# Shaping a Minibinder Around a Target Tryptophan

A tryptophan in a loop of the target, a cyclic nucleotide-binding domain-containing protein, offered a broad aromatic surface to an 83-residue minibinder. The structures and outcomes described here were computed rather than measured, and real binding may differ.

Target sequence: MADSISLADKLATFGDYWSPRTITTFNDCDVMVVKVKGEFTWHKHDDTDDFFLVLKGHLDIEMRDRTVTLGPGELYVVPKGVEHRPVAREEVHLMLIEPTGTPNTGDTATAAARKLA

Starting binder sequence: GVSEEQIRELVREAYRQARREFERIARKYGLSEGQARRLLRELLYRVAWQLIKRTAREHGVSVEELSPRVMAELQKEYGIRVF

Modelled complex:
Amino acid sequence: MADSISLADKLATFGDYWSPRTITTFNDCDVMVVKVKGEFTWHKHDDTDDFFLVLKGHLDIEMRDRTVTLGPGELYVVPKGVEHRPVAREEVHLMLIEPTGTPNTGDTATAAARKLA
Amino acid sequence: GVSEEQIRELVREAYRQARREFERIARKYGLSEGQARRLLRELLYRVAWQLIKRTAREHGVSVEELSPRVMAELQKEYGIRVF
């Protein structure tokens, strides 16, 4: 039986940015943690919502008509189809949740993996 | 600075290296579809991070500036969801 998961301990094991690590699964979703700093690009996901929970720092989620700012303990869900750009003016720690197998993934990578199996 | 073409080249190189390592590991182990997706994604992140650090050093730019550009291009080119 696995023990509880410390998000802080998991985050302490890596230092790269914008590269989420799966720390557990829940039903058909990956639960992940990530460190970010800098400005991502404008993007959207047509098939899935985009979940952000801030653990440390402040994240701005820019949308075309408004910006949402999240501090520690705050979360926001960008609805599917809504263009947004995450901006971290400091190092920010996040928890993310996304469907396992990621809709609109690079099916080339997934397809190649299945062919090798 | 690092041009957009250089970003695309970095991303393609990261994919090539990660793919090669993925194929080597996958030959040794039976992987479920989910395991394979996670493995390739994690290898890609690791290789990309190493290339980002090297490229940032060589061009005198920060990893904070370069990393999101590379990771966004990786998501765009290969559909590997980052954000």

The binder's third helix and terminal loop gathered around this tryptophan, Trp18, and target Phe40, while its second helix ran past target Asp16, Ser19, Pro20, Asp30 and Glu98. Each mutant of the binder was made from, and compared with, the best design so far, called the working design.

## The terminal pocket and the polar edge

With Phe83 to Ile, the binder was predicted to hold the target far more avidly. At the end of the binder's loop, phenylalanine had lain against target Trp18, Val34, Val36, Phe40, Phe52, Leu94 and Leu96. Isoleucine kept the aromatic partners, exchanged the others for target Pro86, and preserved the backbone hydrogen bonds to target His43 and His45. The smaller, branched side chain perhaps fitted this nonpolar pocket more comfortably. The mutant became the working design.

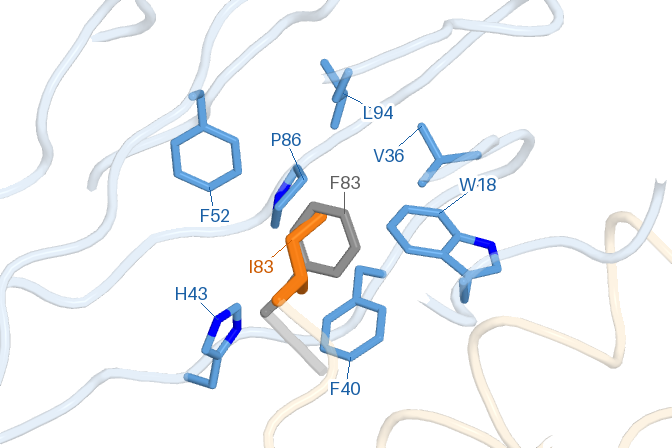
Phe83 to Ile, with the old side chain gray, the new one orange, and target residues including Trp18, Phe40, Phe52 and Pro86 blue. These views use one predicted model apiece and draw its polar contacts as dashes; the text counts only contacts that most of the models share.

After Glu42 to Gln and Trp49 to Asn, both in the second helix, the binder showed a gain in predicted affinity. Glu42 had lacked a steady partner, whereas glutamine, whose amide can donate a hydrogen bond, bonded to the backbone of target Pro20. Asn49 retained tryptophan's contact with target Asp16 and added a hydrogen bond to target Ser19. Either amide could have helped, and both were carried forward.

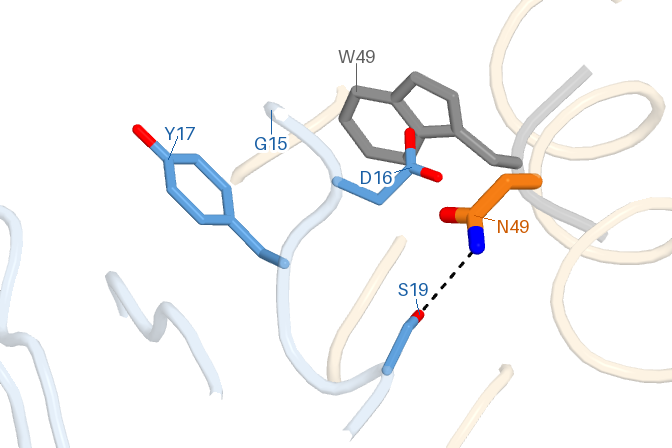
Trp49 to Asn beside target Asp16, Tyr17 and Ser19.

## The outlying helix positions

Relative to the working design, Glu77 to Pro made the modelled interaction weaker. Glutamate had only grazed target Lys115 and Ala117, and proline made no lasting contact. Binder Arg41 also lost its hydrogen bond to target Thr22. Proline lacks the backbone hydrogen that stabilizes a helix, so it may have distorted the third helix. It was not kept.

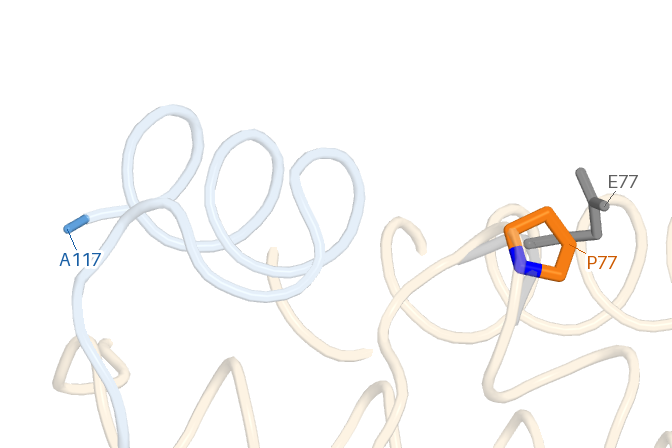
Glu77 to Pro near target Ala117.

The next mutant combined Arg46 to Asp with Gln50 to Arg. It left predicted binding about the same. Neither second-helix position engaged the target before or after, although binder Gln42 lost its hydrogen bond to target Pro20. The working design stayed as it was.

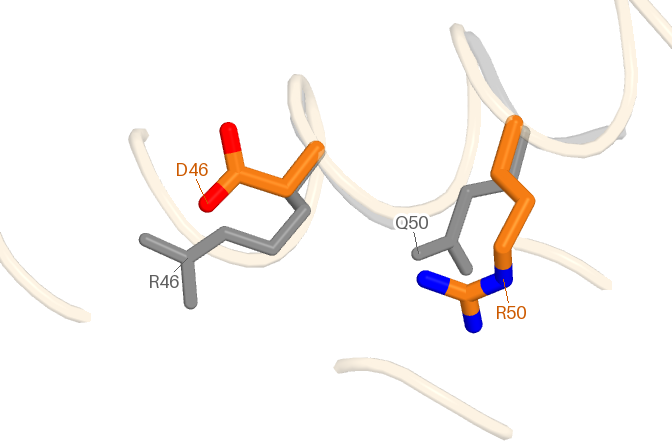
Arg46 to Asp and Gln50 to Arg, with no target residue close enough to draw.

Computationally, the binder carrying Glu33 to Pro bound comparably to the working design. Neither side chain had a steady target partner. Position 33 lay near the start of the second helix, where proline is generally easier to accommodate, which may explain the tolerance. The mutation was not retained.

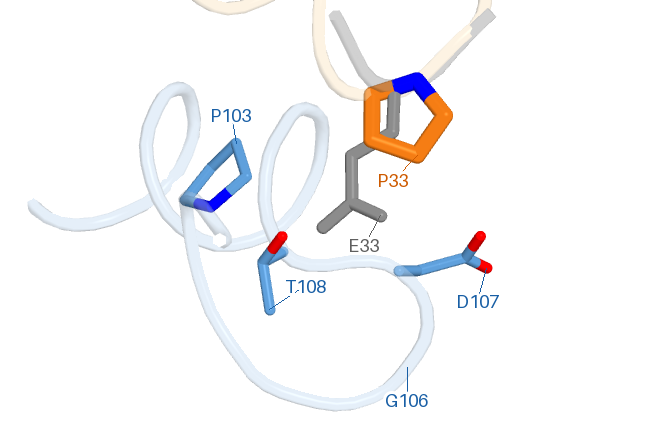
Glu33 to Pro near target Pro103, Gly106, Asp107 and Thr108.

With Leu44 to Ala and Gln50 to Arg, the binder was expected to bind more avidly. Neither second-helix position made steady contact with the target in either form. Binder Arg41 lost its bonds to target Thr22 and Asp30, and binder Arg81 its hydrogen bond to the backbone of target Asp49. The contacts therefore did not explain the gain. Both mutations entered the working design.

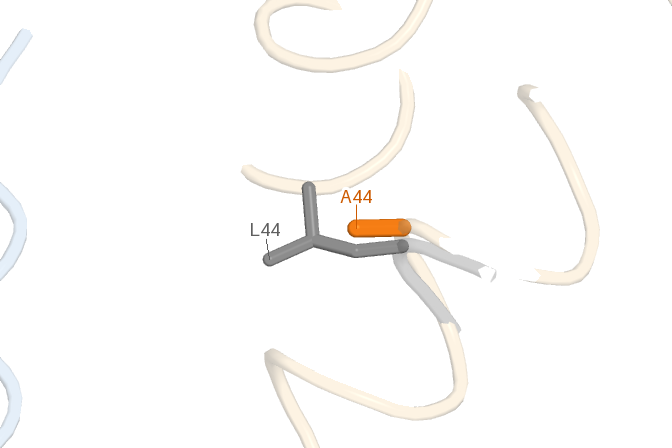
Leu44 to Ala, with no target residue near enough to appear.

## The acidic patch and the aromatic surface

After Arg81 to His and Val82 to Tyr in the terminal loop, the binder showed a loss in predicted affinity. Arginine had formed salt bridges with target Asp50 and Glu98. The shorter, usually neutral histidine instead hydrogen-bonded to Glu98 and touched target Pro20 and Met32. Tyrosine met target His45, giving up valine's contacts with target Trp18 and Phe40. Lost charge pairing or lost nonpolar packing could have been responsible, and the pair was set aside.

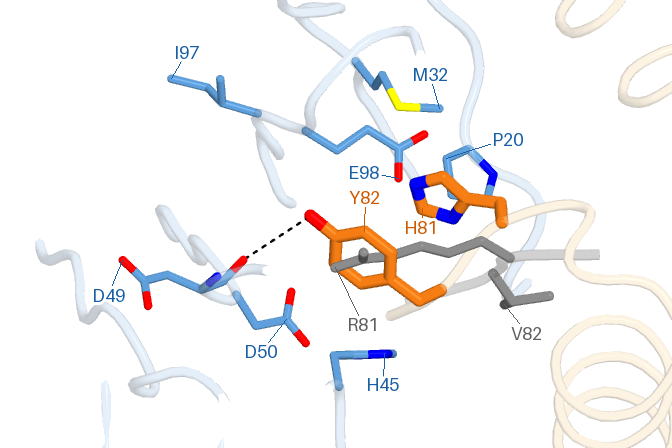
Arg81 to His and Val82 to Tyr among target Pro20, Met32, His45, Asp50 and Glu98.

Relative to the working design, Arg41 to Ser with Ser67 to Gln made the computed interaction weaker. In the second helix, Arg41 had touched target Met32 and paired with target Glu98, while the short serine held neither. In the third helix, Gln67 rested against target Tyr17 without serine's hydrogen bond to its backbone. Each mutation thus removed a polar link, and neither was kept.

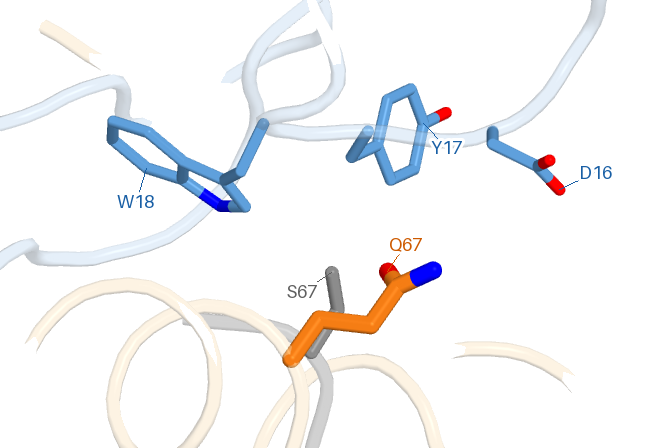
Ser67 to Gln beside target Asp16, Tyr17 and Trp18.

Another mutant paired Arg41 to Tyr with Ala72 to Leu. It hurt predicted binding severely. Tyrosine lost arginine's contacts with target Met32 and Glu98, while Leu72, in the third helix, met target Phe40 and Thr41 just as alanine had. The missing salt bridge, crowding by leucine, or both may have contributed. The mutant was discarded.

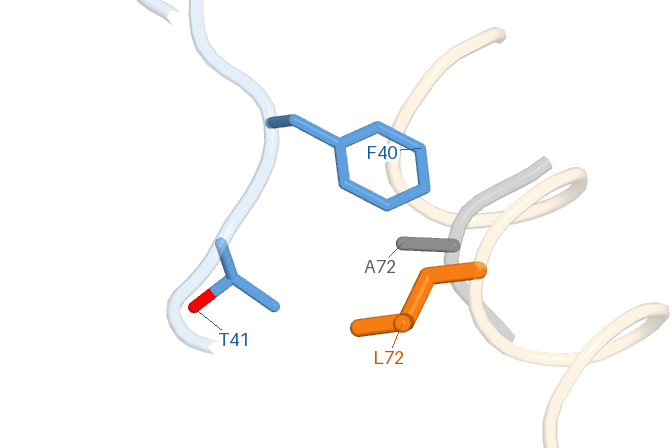
Ala72 to Leu against target Phe40 and Thr41.

## The start of the second helix and the terminal loop

Computationally, the binder carrying Glu33 to Tyr bound more favorably than the working design. Glutamate had by this stage come to touch target Pro103, and tyrosine extended that contact across target Gly101, Thr102 and Pro103. A flat ring probably suited this uncharged stretch of loop better than a carboxylate did. Tyr33 was carried forward.

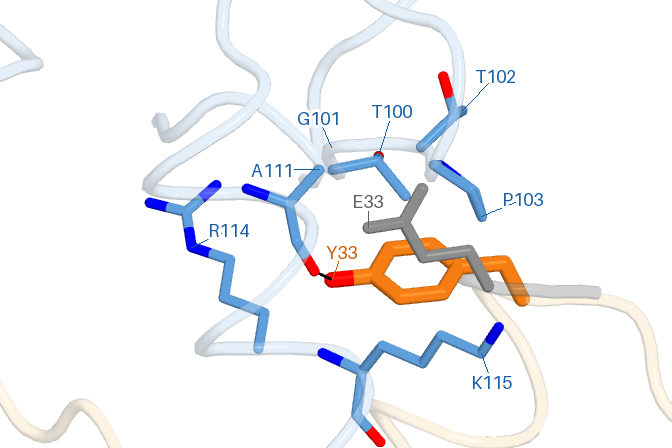
Glu33 to Tyr alongside target Gly101, Thr102 and Pro103.

With Gln75 to Asn and Val82 to Trp, the binder was predicted to bind far less avidly. Gln75, in the third helix, had brushed target Phe40, His43 and His45, and asparagine brushed only Phe40. Trp82 kept target Trp18 but left Phe40, reaching target Pro20, Val34 and Leu96 and bonding through its backbone to target Glu98. Salt bridges from binder Lys53 to target Asp16 and from binder Arg81 to target Asp50 disappeared, though other polar links formed. The bulky ring may have forced a poorer fit. Neither mutation was kept.

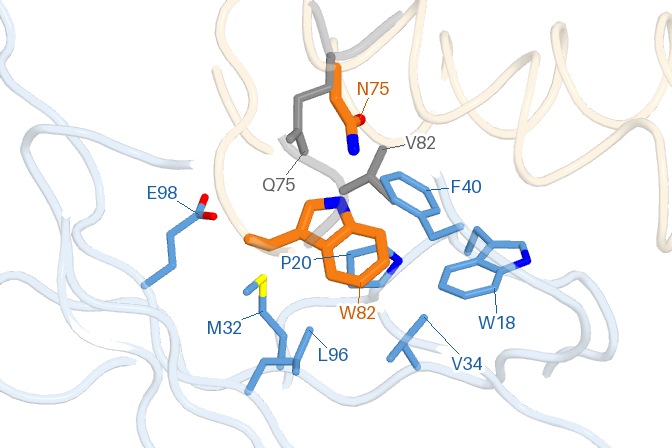
Val82 to Trp and Gln75 to Asn near target Trp18, Pro20, Phe40 and Leu96, with the old binder laid onto the new pose.

After Arg81 to Ser, predicted affinity stood roughly level with that of the working design. Arginine had touched target His45, hydrogen-bonded to target Thr48 and formed salt bridges with target Asp50 and Glu98, whereas serine simply hydrogen-bonded to Glu98. Binder Arg41 regained its bonds to target Thr22 and Asp30, perhaps compensating. A well-connected residue thus appeared replaceable, although the working design retained arginine.

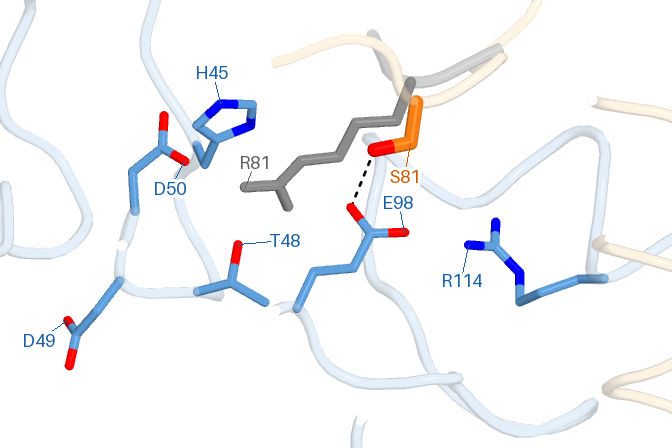
Arg81 to Ser among target His45, Thr48, Asp50 and Glu98.

## The tryptophan loop and the adjoining pocket

Relative to the working design, Asn49 to Gly made the modelled interaction weaker. Removing the side chain erased the contact with target Asp16 and the hydrogen bond to target Ser19, and binder Lys53 lost its salt bridge to Asp16. Those losses offered a likely explanation, though flexible glycine may also have loosened the helix. Asparagine stayed.

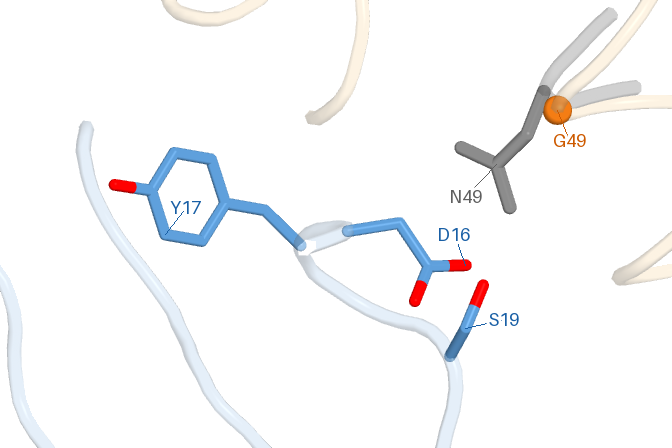
Asn49 to Gly beside target Asp16, Tyr17 and Ser19.

Gln42 to Glu came together with Ser67 to Val. The combination hurt predicted binding. Glutamate gave up the hydrogen bond to the backbone of target Pro20. Valine lay against target Tyr17 and Trp18 but had no hydroxyl to bond with the Tyr17 backbone. Both mutations removed a hydrogen bond donor, so the cost could not be assigned to either alone, and both were dropped.

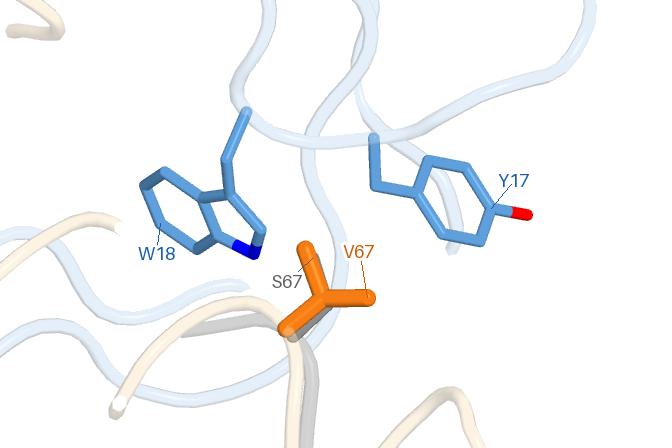
Ser67 to Val against target Tyr17 and Trp18.

Computationally, the binder carrying Tyr45 to Arg and Met71 to Tyr bound far less favorably than the working design. Tyr45, in the second helix, had covered target Ser19 and Pro20, and Met71, in the third, had leaned on target Trp18. The mutant could not be placed reliably, so its contacts were unknown. Added charge at one position or a rigid ring at the other may have spoiled the packing. The pair was rejected.

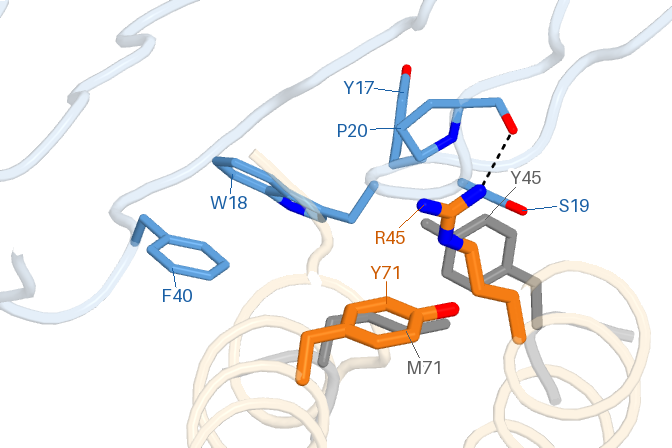
Tyr45 to Arg and Met71 to Tyr around target Trp18, Ser19, Pro20 and Phe40.

With Asn49 to Tyr and Glu64 to Val, the binder was expected to bind less avidly. Tyrosine still touched target Asp16 but lost the hydrogen bond to target Ser19. Val64, in the third helix, still touched target Tyr17 and Lys37 but could not pair with the lysine's charge. Binder Lys53 also lost its salt bridge to Asp16. Packing apparently did not replace these polar links, and the working design was unchanged.

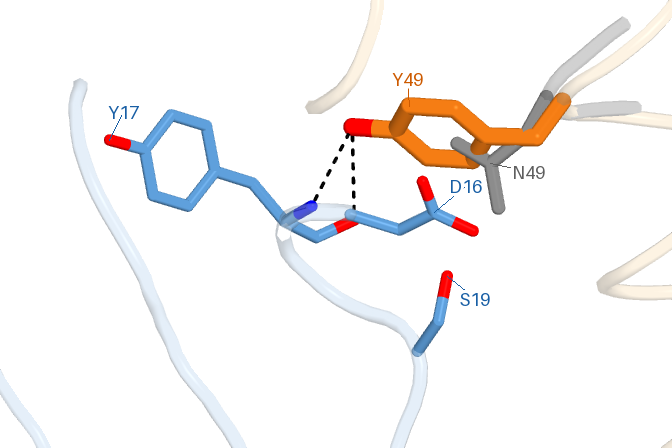
Asn49 to Tyr beside target Asp16, Tyr17 and Ser19.

After Ile83 to Arg, the binder showed a large loss in predicted affinity. Isoleucine had nestled among target Trp18, Phe40, Phe52 and Pro86, whereas no dependable arrangement emerged for the mutant. Burying a charge among nonpolar side chains is costly, which probably accounted for the result. Isoleucine remained.

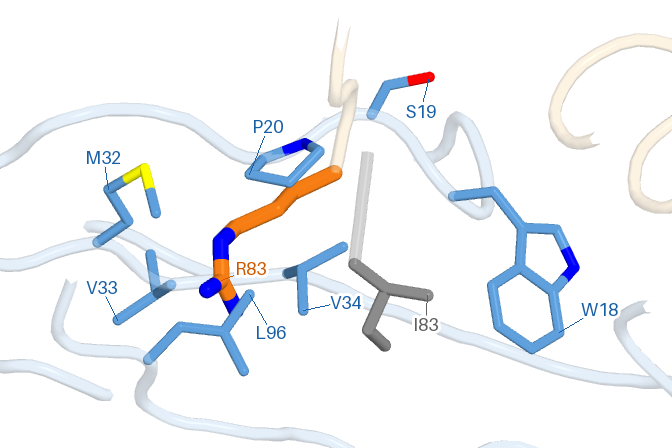
Ile83 to Arg near target Trp18, Met32, Val34 and Leu96, with the mutant laid onto the earlier design's pose.

Relative to the working design, Tyr15 to Arg with Tyr45 to Glu made the computed interaction far weaker. Tyr15, in the first helix, had made no steady target contact, while Tyr45 had rested on target Ser19 and Pro20. The mutant's position on the target was uncertain. Losing the ring at 45 was a plausible cause, but the change at 15 might have disturbed the binder's own fold. Neither was adopted.

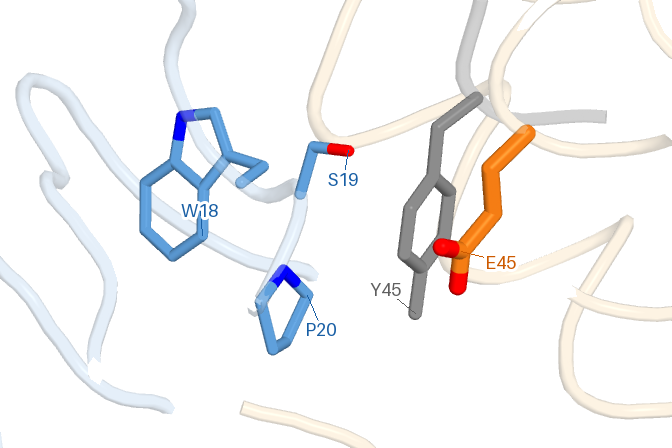
Tyr45 to Glu near target Trp18, Ser19 and Pro20.

## The whole interface

The best design carried Glu33 to Tyr, Glu42 to Gln, Leu44 to Ala, Trp49 to Asn, Gln50 to Arg and Phe83 to Ile. It ranked far above the starting design, and its interface was predicted with confidence.

Final binder sequence: GVSEEQIRELVREAYRQARREFERIARKYGLSYGQARRLLRQLAYRVANRLIKRTAREHGVSVEELSPRVMAELQKEYGIRVI

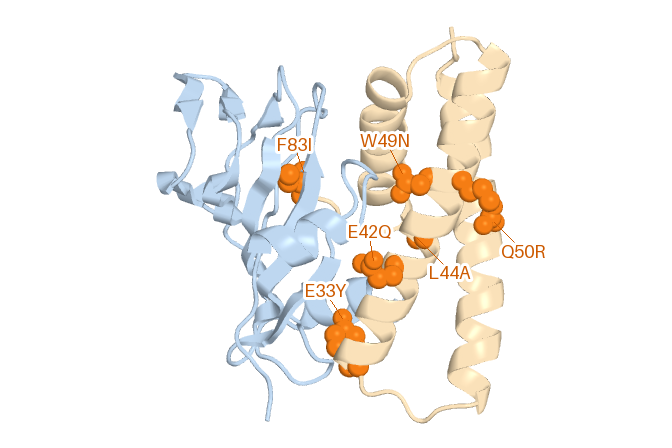
The whole final complex, with the target pale blue, the binder pale orange, and side chains that differ from the start as orange spheres.

The predictions favored a nonpolar center around target Trp18 and Phe40, supplied by binder Pro68, Met71, Ala72, Val82 and Ile83. The clearest preference was at binder position 83, where isoleucine far outranked both phenylalanine and arginine. Tyrosine was favored at binder position 33, against the target loop around Pro103, and probably at 45, although that position changed only in paired mutants.

Around this center, the predictions favored side chains able to hydrogen-bond, namely binder Asn49 and, on evidence from pairs, Gln42 and Ser67. Paired mutants also supported keeping binder Arg41 opposite target Glu98 and binder Glu64 opposite target Lys37, whereas binder position 81 tolerated serine. The features to avoid in the binder were arginine in the terminal pocket, proline at 77, glycine at 49 and, less certainly, added bulk at 71, 72 or 82.